Sequence changes in a nanobody designed against a MaoC-like protein

The target was a MaoC-like domain-containing protein from Actinomycetota.

Target sequence: MTTTSTPLTIGQQAPARTYGPLTRTDFVKYQGASGDFHPLHHDELFARDTGFPTVFSVGMLQAGLLVSFVTDWLGLANLRRFKVRFAEKVWPADTLTCAATVADIYEADDGRRIRIEMTCTRQTGEHALVGDAEFLLD

Starting nanobody, numbered sequentially along the chain: QVQLQESGGGLVQAGGSLRLSCAASGSTISNLLVGWYRQAPGKQREFVAISYQTIIKYAGSVKGRFTISRDNAKNTVYLQMNSLEPEDTAVYYCNVFDDVLDYWGQGTQVTVSA

A model of the two together, with the target as the first chain:
Amino acid sequence: MTTTSTPLTIGQQAPARTYGPLTRTDFVKYQGASGDFHPLHHDELFARDTGFPTVFSVGMLQAGLLVSFVTDWLGLANLRRFKVRFAEKVWPADTLTCAATVADIYEADDGRRIRIEMTCTRQTGEHALVGDAEFLLD
Amino acid sequence: QVQLQESGGGLVQAGGSLRLSCAASGSTISNLLVGWYRQAPGKQREFVAISYQTIIKYAGSVKGRFTISRDNAKNTVYLQMNSLEPEDTAVYYCNVFDDVLDYWGQGTQVTVSA
Repeated sequence: MTTTSTPLTIGQQAPARTYGPLTRTDFVKYQGASGDFHPLHHDELFARDTGFPTVFSVGMLQAGLLVSFVTDWLGLANLRRFKVRFAEKVWPADTLTCAATVADIYEADDGRRIRIEMTCTRQTGEHALVGDAEFLLD
Repeated sequence: QVQLQESGGGLVQAGGSLRLSCAASGSTISNLLVGWYRQAPGKQREFVAISYQTIIKYAGSVKGRFTISRDNAKNTVYLQMNSLEPEDTAVYYCNVFDDVLDYWGQGTQVTVSA
């Protein structure tokens, strides 16, 4: 739960966290860790020849940032569902702000659960990710 | 989430043709970035063809001989390979990118005899 034992309420927000600026090296680090070496994420000429302005992140990189953010808040062991929609691509030099809000608190088969709504937003104001997650509260 | 299954590989004589298929399940791929890659023994996986929106690109070594295409009704990507050469011998892999992950098939062997 929280470190203060304060009860969570609908509408409560996690302290926002900003990541980046992300670099081409960050994209390459993800590729090495995942084993996904598709050239769109590191090869400038390939990306431009394919019609993109430059290389871009694999969506799971920023999903990993968002899941880390919410699990730091509500506890990794308590996570029960994590679902995101990938909206805008993430580019070199982007700064990503993760935010989350308690949307619901309800009874489930395994105890009380909390559903949060969450976003990962580029410095441009565009959402890279929009989603929700469920945590075991008790 | 996307599962890919390549088929259509085999043994063919130089100058011959093969058509590779990549059937996708778990999600519709008609608007996704798709491609073909290949890996010969002892070499790294290399780009063959990619299709995205109106963009189609080929590796220089296969341009004019290979054609990537789609059949949206079958959720399938094809690679038509003509005028095959022994240097085309490799395991051919299908790739799909859905903005979340790159998905790869298990590969299909193509062997071109002299």

Every structure and every effect on binding described here was predicted by computer, and none was measured.

The first candidate, L101M, was predicted to weaken binding. In the binder's CDR3 loop, L101 had rested against target M60. Methionine is also hydrophobic, but longer and more flexible, and with it the binder could not be placed reliably. The starting design remained the parent, the best design so far.

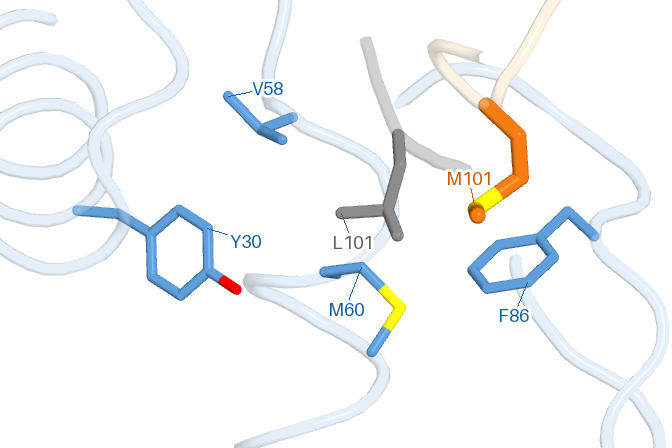
L101M near target Y30, V58, M60 and F86, with the old side chain in gray, the new one in orange and target residues in blue. Throughout, dashed lines are the polar contacts of just the one model drawn; the text counts only contacts that most of the models share.

When I55Y and V100M were made together, predicted affinity fell sharply. I55 in CDR2 had touched target T50, while V100 in CDR3 had met target F86 and formed a backbone hydrogen bond with target G59. The larger side chains may have crowded these sites, but no dependable pose emerged, and neither replacement could be blamed alone. Both were dropped.

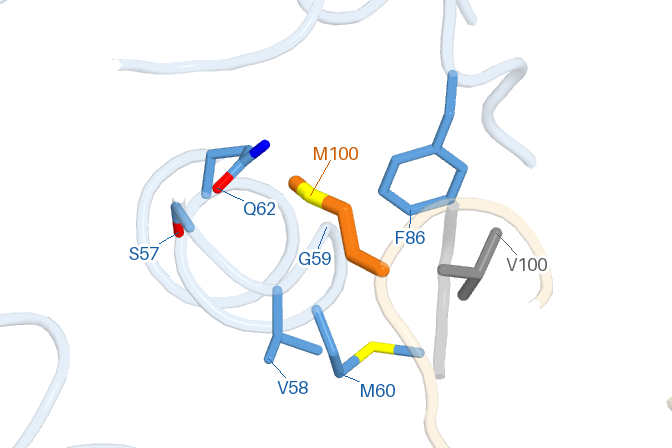
V100M laid onto the parent's pose, with target G59, M60 and F86 among its neighbours.

For K57W, the computed binding outlook was negative. K57 in CDR2 had lain against target D49. Tryptophan put a bulky, neutral ring where a positive charge had faced an acid, which probably suited the site less well. The new pose was uncertain, and lysine stayed.

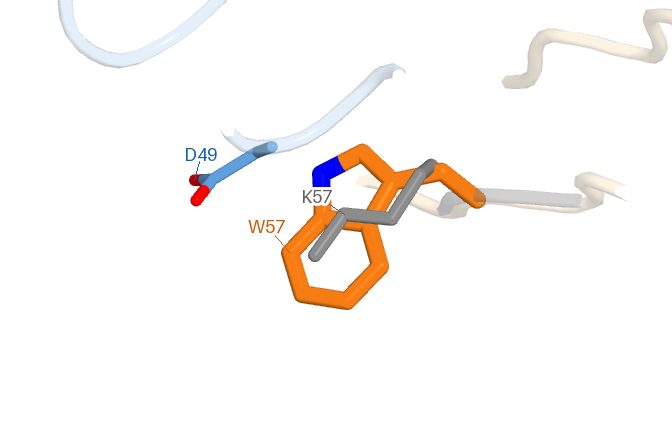
K57W laid onto the parent's pose beside target D49.

N95T was predicted to make the nanobody bind much worse. N95, at the start of CDR3, had hydrogen-bonded to target H38. Threonine is polar too, but its shorter side chain may not have reached the histidine. There was no trustworthy pose to check this against, and N95 was retained.

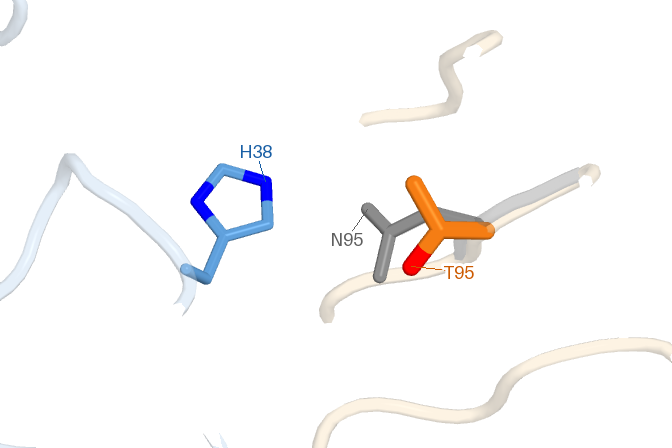
N95T laid onto the parent's pose beside target H38.

L33I probably improved binding, according to the prediction. This CDR1 residue traded its contact with target T50 for the more hydrophobic L40 and F52, and binder F97 gained a contact with target V58. Isoleucine branches closer to the backbone than leucine, a shape that seemed to suit this nonpolar patch. The candidate became the parent.

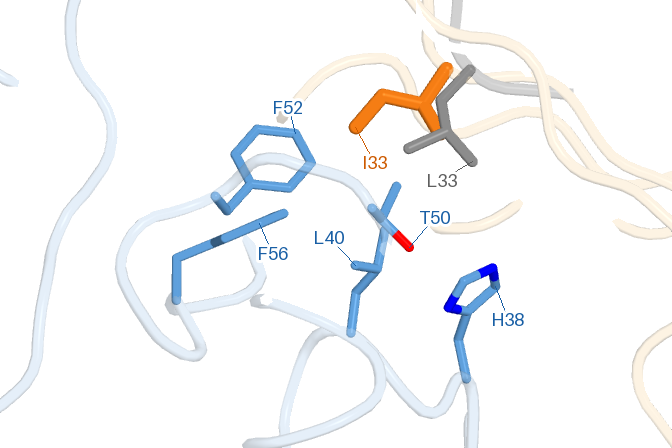
L33I among target H38, L40, T50, F52 and F56.

The next candidate, V100S, was expected to weaken binding. The backbone of binder V100 had hydrogen-bonded to target G59 and M60. Serine kept only the G59 bond and leaned on target K89 instead of F86. Nearby, binder F97 shifted from target V58 to H38 and L40, while binder D99 gained target F86 but lost its backbone bond to G59 and its salt bridge with K89. This wider rearrangement of CDR3 may have been the cost, and the parent was unchanged.

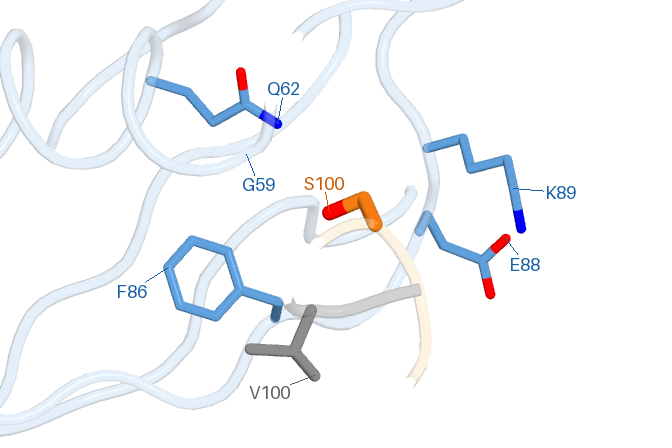
V100S near target G59, F86 and K89, with the parent laid onto the candidate's pose.

With K57R, modelled affinity climbed. Where the binder's lysine had simply touched target D49, arginine formed a salt bridge with it, hydrogen-bonded to its backbone and also reached target T50. Arginine's broad, charged tip can donate hydrogen bonds in several directions, which likely helped here. Binder V100 also gained a contact with target M60, and K57R was carried forward.

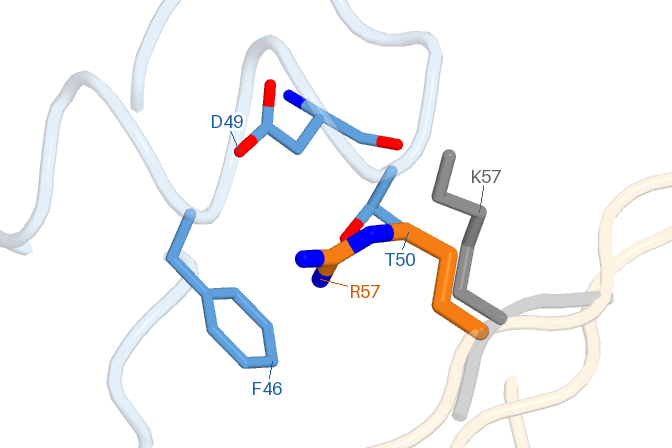
K57R beside target F46, D49 and T50.

The pairing of I33L with R57H had a strongly negative predicted outlook for binding. Binder L33 still met target L40 and F52. Binder H57, shorter than arginine and mostly uncharged, still touched target D49 but lost the salt bridge, the hydrogen bond and the T50 contact. That cast suspicion on histidine, although this candidate could not separate the replacements. Neither was kept.

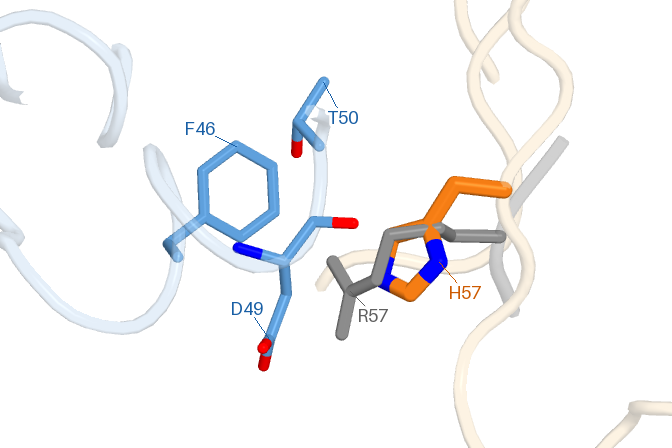
R57H beside target F46, D49 and T50.

F97S made the nanobody bind far worse in the prediction. The ring of F97 in CDR3 had sat against target H41, F56 and V58. Serine offered little surface in its place, though without a reliable pose the cause remained open. The parent kept F97.

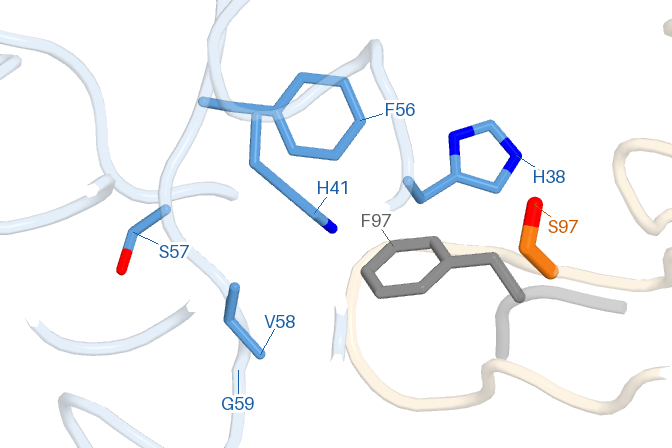
F97S near target H38, H41, F56 and V58.

R57H on its own was predicted to impair binding severely, and was discarded. This time the complex could not be modelled with confidence. Losing arginine's charge and reach toward target D49 was the likely cause, and the result showed that histidine could produce a large drop without I33L.

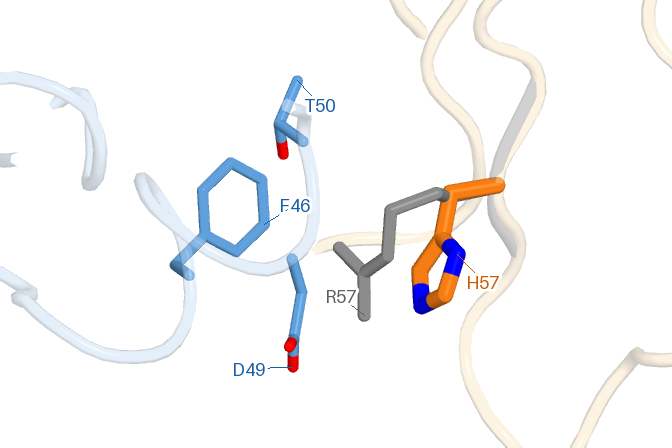
R57H laid onto the parent's pose near target F46, D49 and T50.

V100S, tried again on the parent that now carried R57, was expected to strengthen binding. Here binder S100 preserved the backbone hydrogen bonds to target G59 and M60 and the contact with F86, giving up only valine's packing against M60. An intact backbone pairing may have distinguished this from the earlier attempt, but the contacts did not explain why serine beat valine. S100 joined the parent.

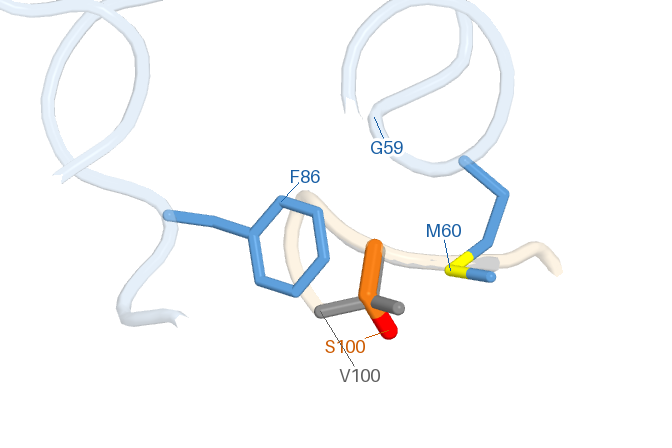
V100S beside target G59, M60 and F86.

When L101I was made, computed affinity dropped steeply. The binder's side chain moved from target M60 to F86. Binder F97 also lost target V58, and binder D99 lost its backbone bond to target G59 and its salt bridge with K89. Branching next to the backbone may have nudged CDR3 out of position, and leucine stayed.

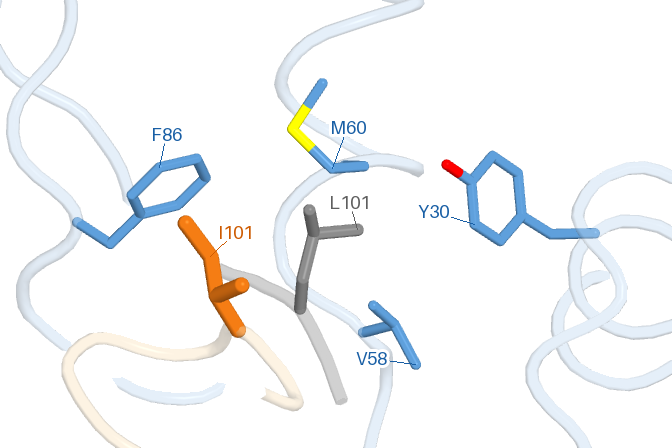
L101I among target Y30, V58, M60 and F86.

For F97T, the predicted binding outlook was positive. Binder T97 gave up the ring's contacts with target H41, F56 and V58 and hydrogen-bonded to target H38. Binder D99 gained target F86 while losing its backbone bond to G59, and framework residue Y37 stopped packing against target H38. Since serine had fared badly here, a hydroxyl alone seemed insufficient, and threonine's extra methyl may have helped orient it. This candidate became the parent.

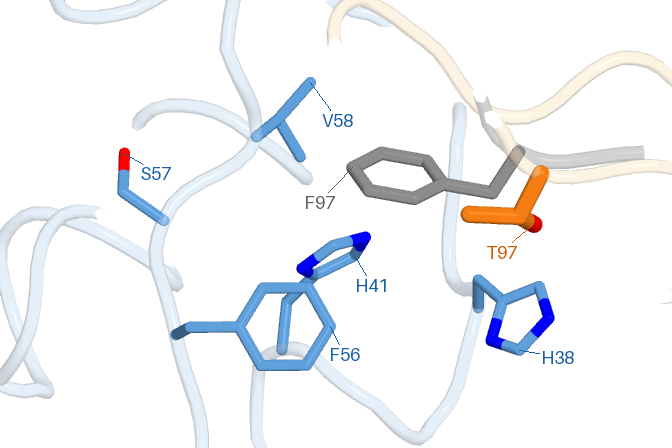
F97T near target H38, H41, F56 and V58.

Together, D99I and L101D were predicted to make the nanobody bind better. Binder I99 gave up the salt bridge with target K89 but lay along target F86, A87, E88 and K89. Binder D101 still touched target M60, while bringing its negative charge close to that of target D36. The broader packing may have outweighed this repulsion, but neither replacement was tested alone. Both were carried forward.

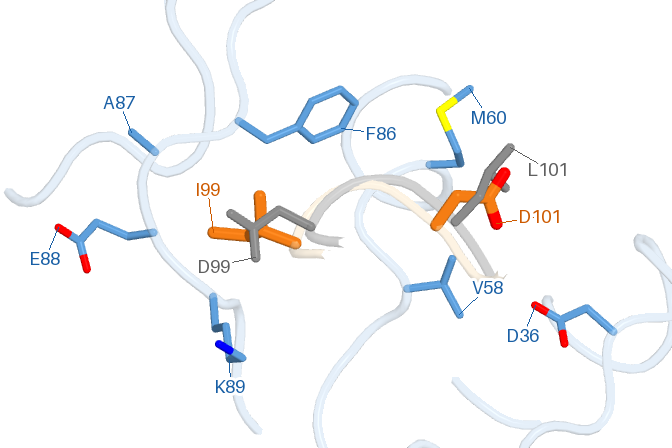
D99I and L101D with target D36, M60 and the stretch from F86 to K89.

I50F combined with D102P probably impaired binding greatly, going by the prediction. I50 in CDR2 had contacted target F46. D102 in CDR3 had hydrogen-bonded to target H41 and touched H38 and the like-charged D36. Phenylalanine may have been too bulky, while proline could not supply that side-chain bond and would restrict the loop. With the pose unresolved and the effects entangled, either could have been responsible. Both were dropped.

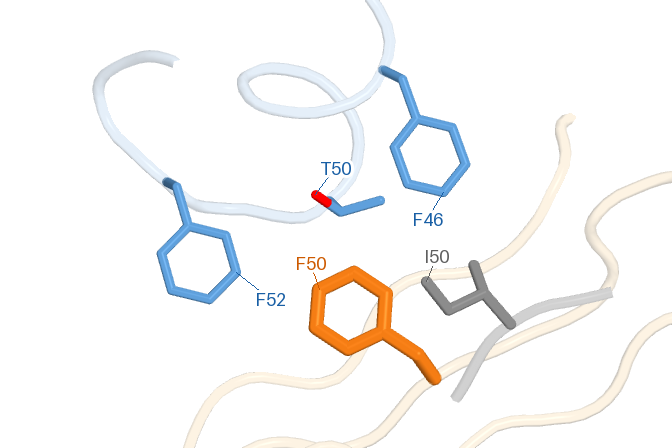
I50F beside target F46, T50 and F52.

I33Y was expected to weaken binding substantially. Binder Y33 kept target L40 and gained H38, F46 and T50, but lost F52, while binder T97 picked up target L40. Touching more of the target did not help, perhaps because the large ring with its polar tip fitted less well than isoleucine had against L40 and F52. The replacement was not kept.

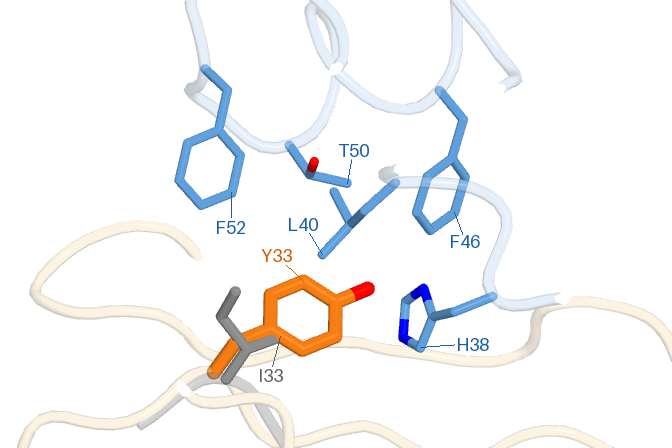
I33Y among target H38, L40, F46, T50 and F52.

The best design overall carried L33I, K57R, F97T, D99I, V100S and L101D. It was predicted to bind far better than the starting nanobody, and its interface was modelled with confidence.

Final sequence: QVQLQESGGGLVQAGGSLRLSCAASGSTISNLIVGWYRQAPGKQREFVAISYQTIIRYAGSVKGRFTISRDNAKNTVYLQMNSLEPEDTAVYYCNVTDISDDYWGQGTQVTVSA

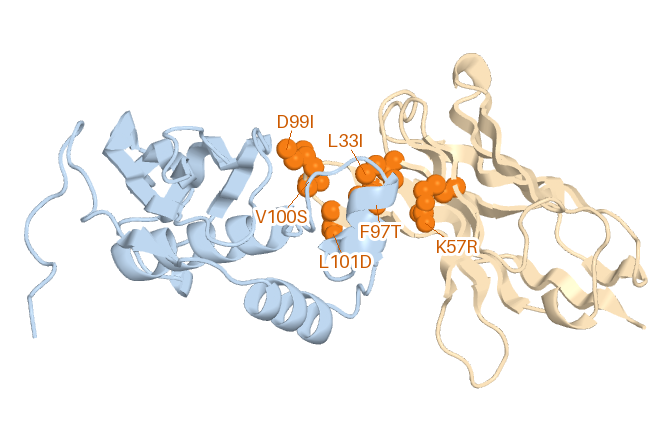
The whole final complex, with the target in pale blue, the binder in pale orange and the side chains that differ from the start as orange spheres.

Against this target, the predictions favored a compact, branched hydrophobe at binder position 33, facing target L40 and F52, and arginine at binder position 57, pairing with target D49. Around target H38 they favored hydrogen-bonding side chains, supplied by binder Y37, N95 and T97. Further along CDR3, they favored I99 against target F86 through K89 in combination with D101 on target M60, and S100 where its backbone stayed paired with target G59 and M60. Binder F47, I50, Y52 and I55 covered target F46, T50 and F52, while binder D102 and W104 hydrogen-bonded to target H41 and D36 respectively, though none of these positions was varied alone.

The predictions argued against tyrosine at binder position 33, histidine or tryptophan at 57, threonine at 95, serine at 97, and methionine or isoleucine at 101, as well as the pairs I55Y with V100M and I50F with D102P. Similar side chains often fared very differently, and V100S changed outcome with its parent, so these preferences are best read as belonging to the designs in which they arose.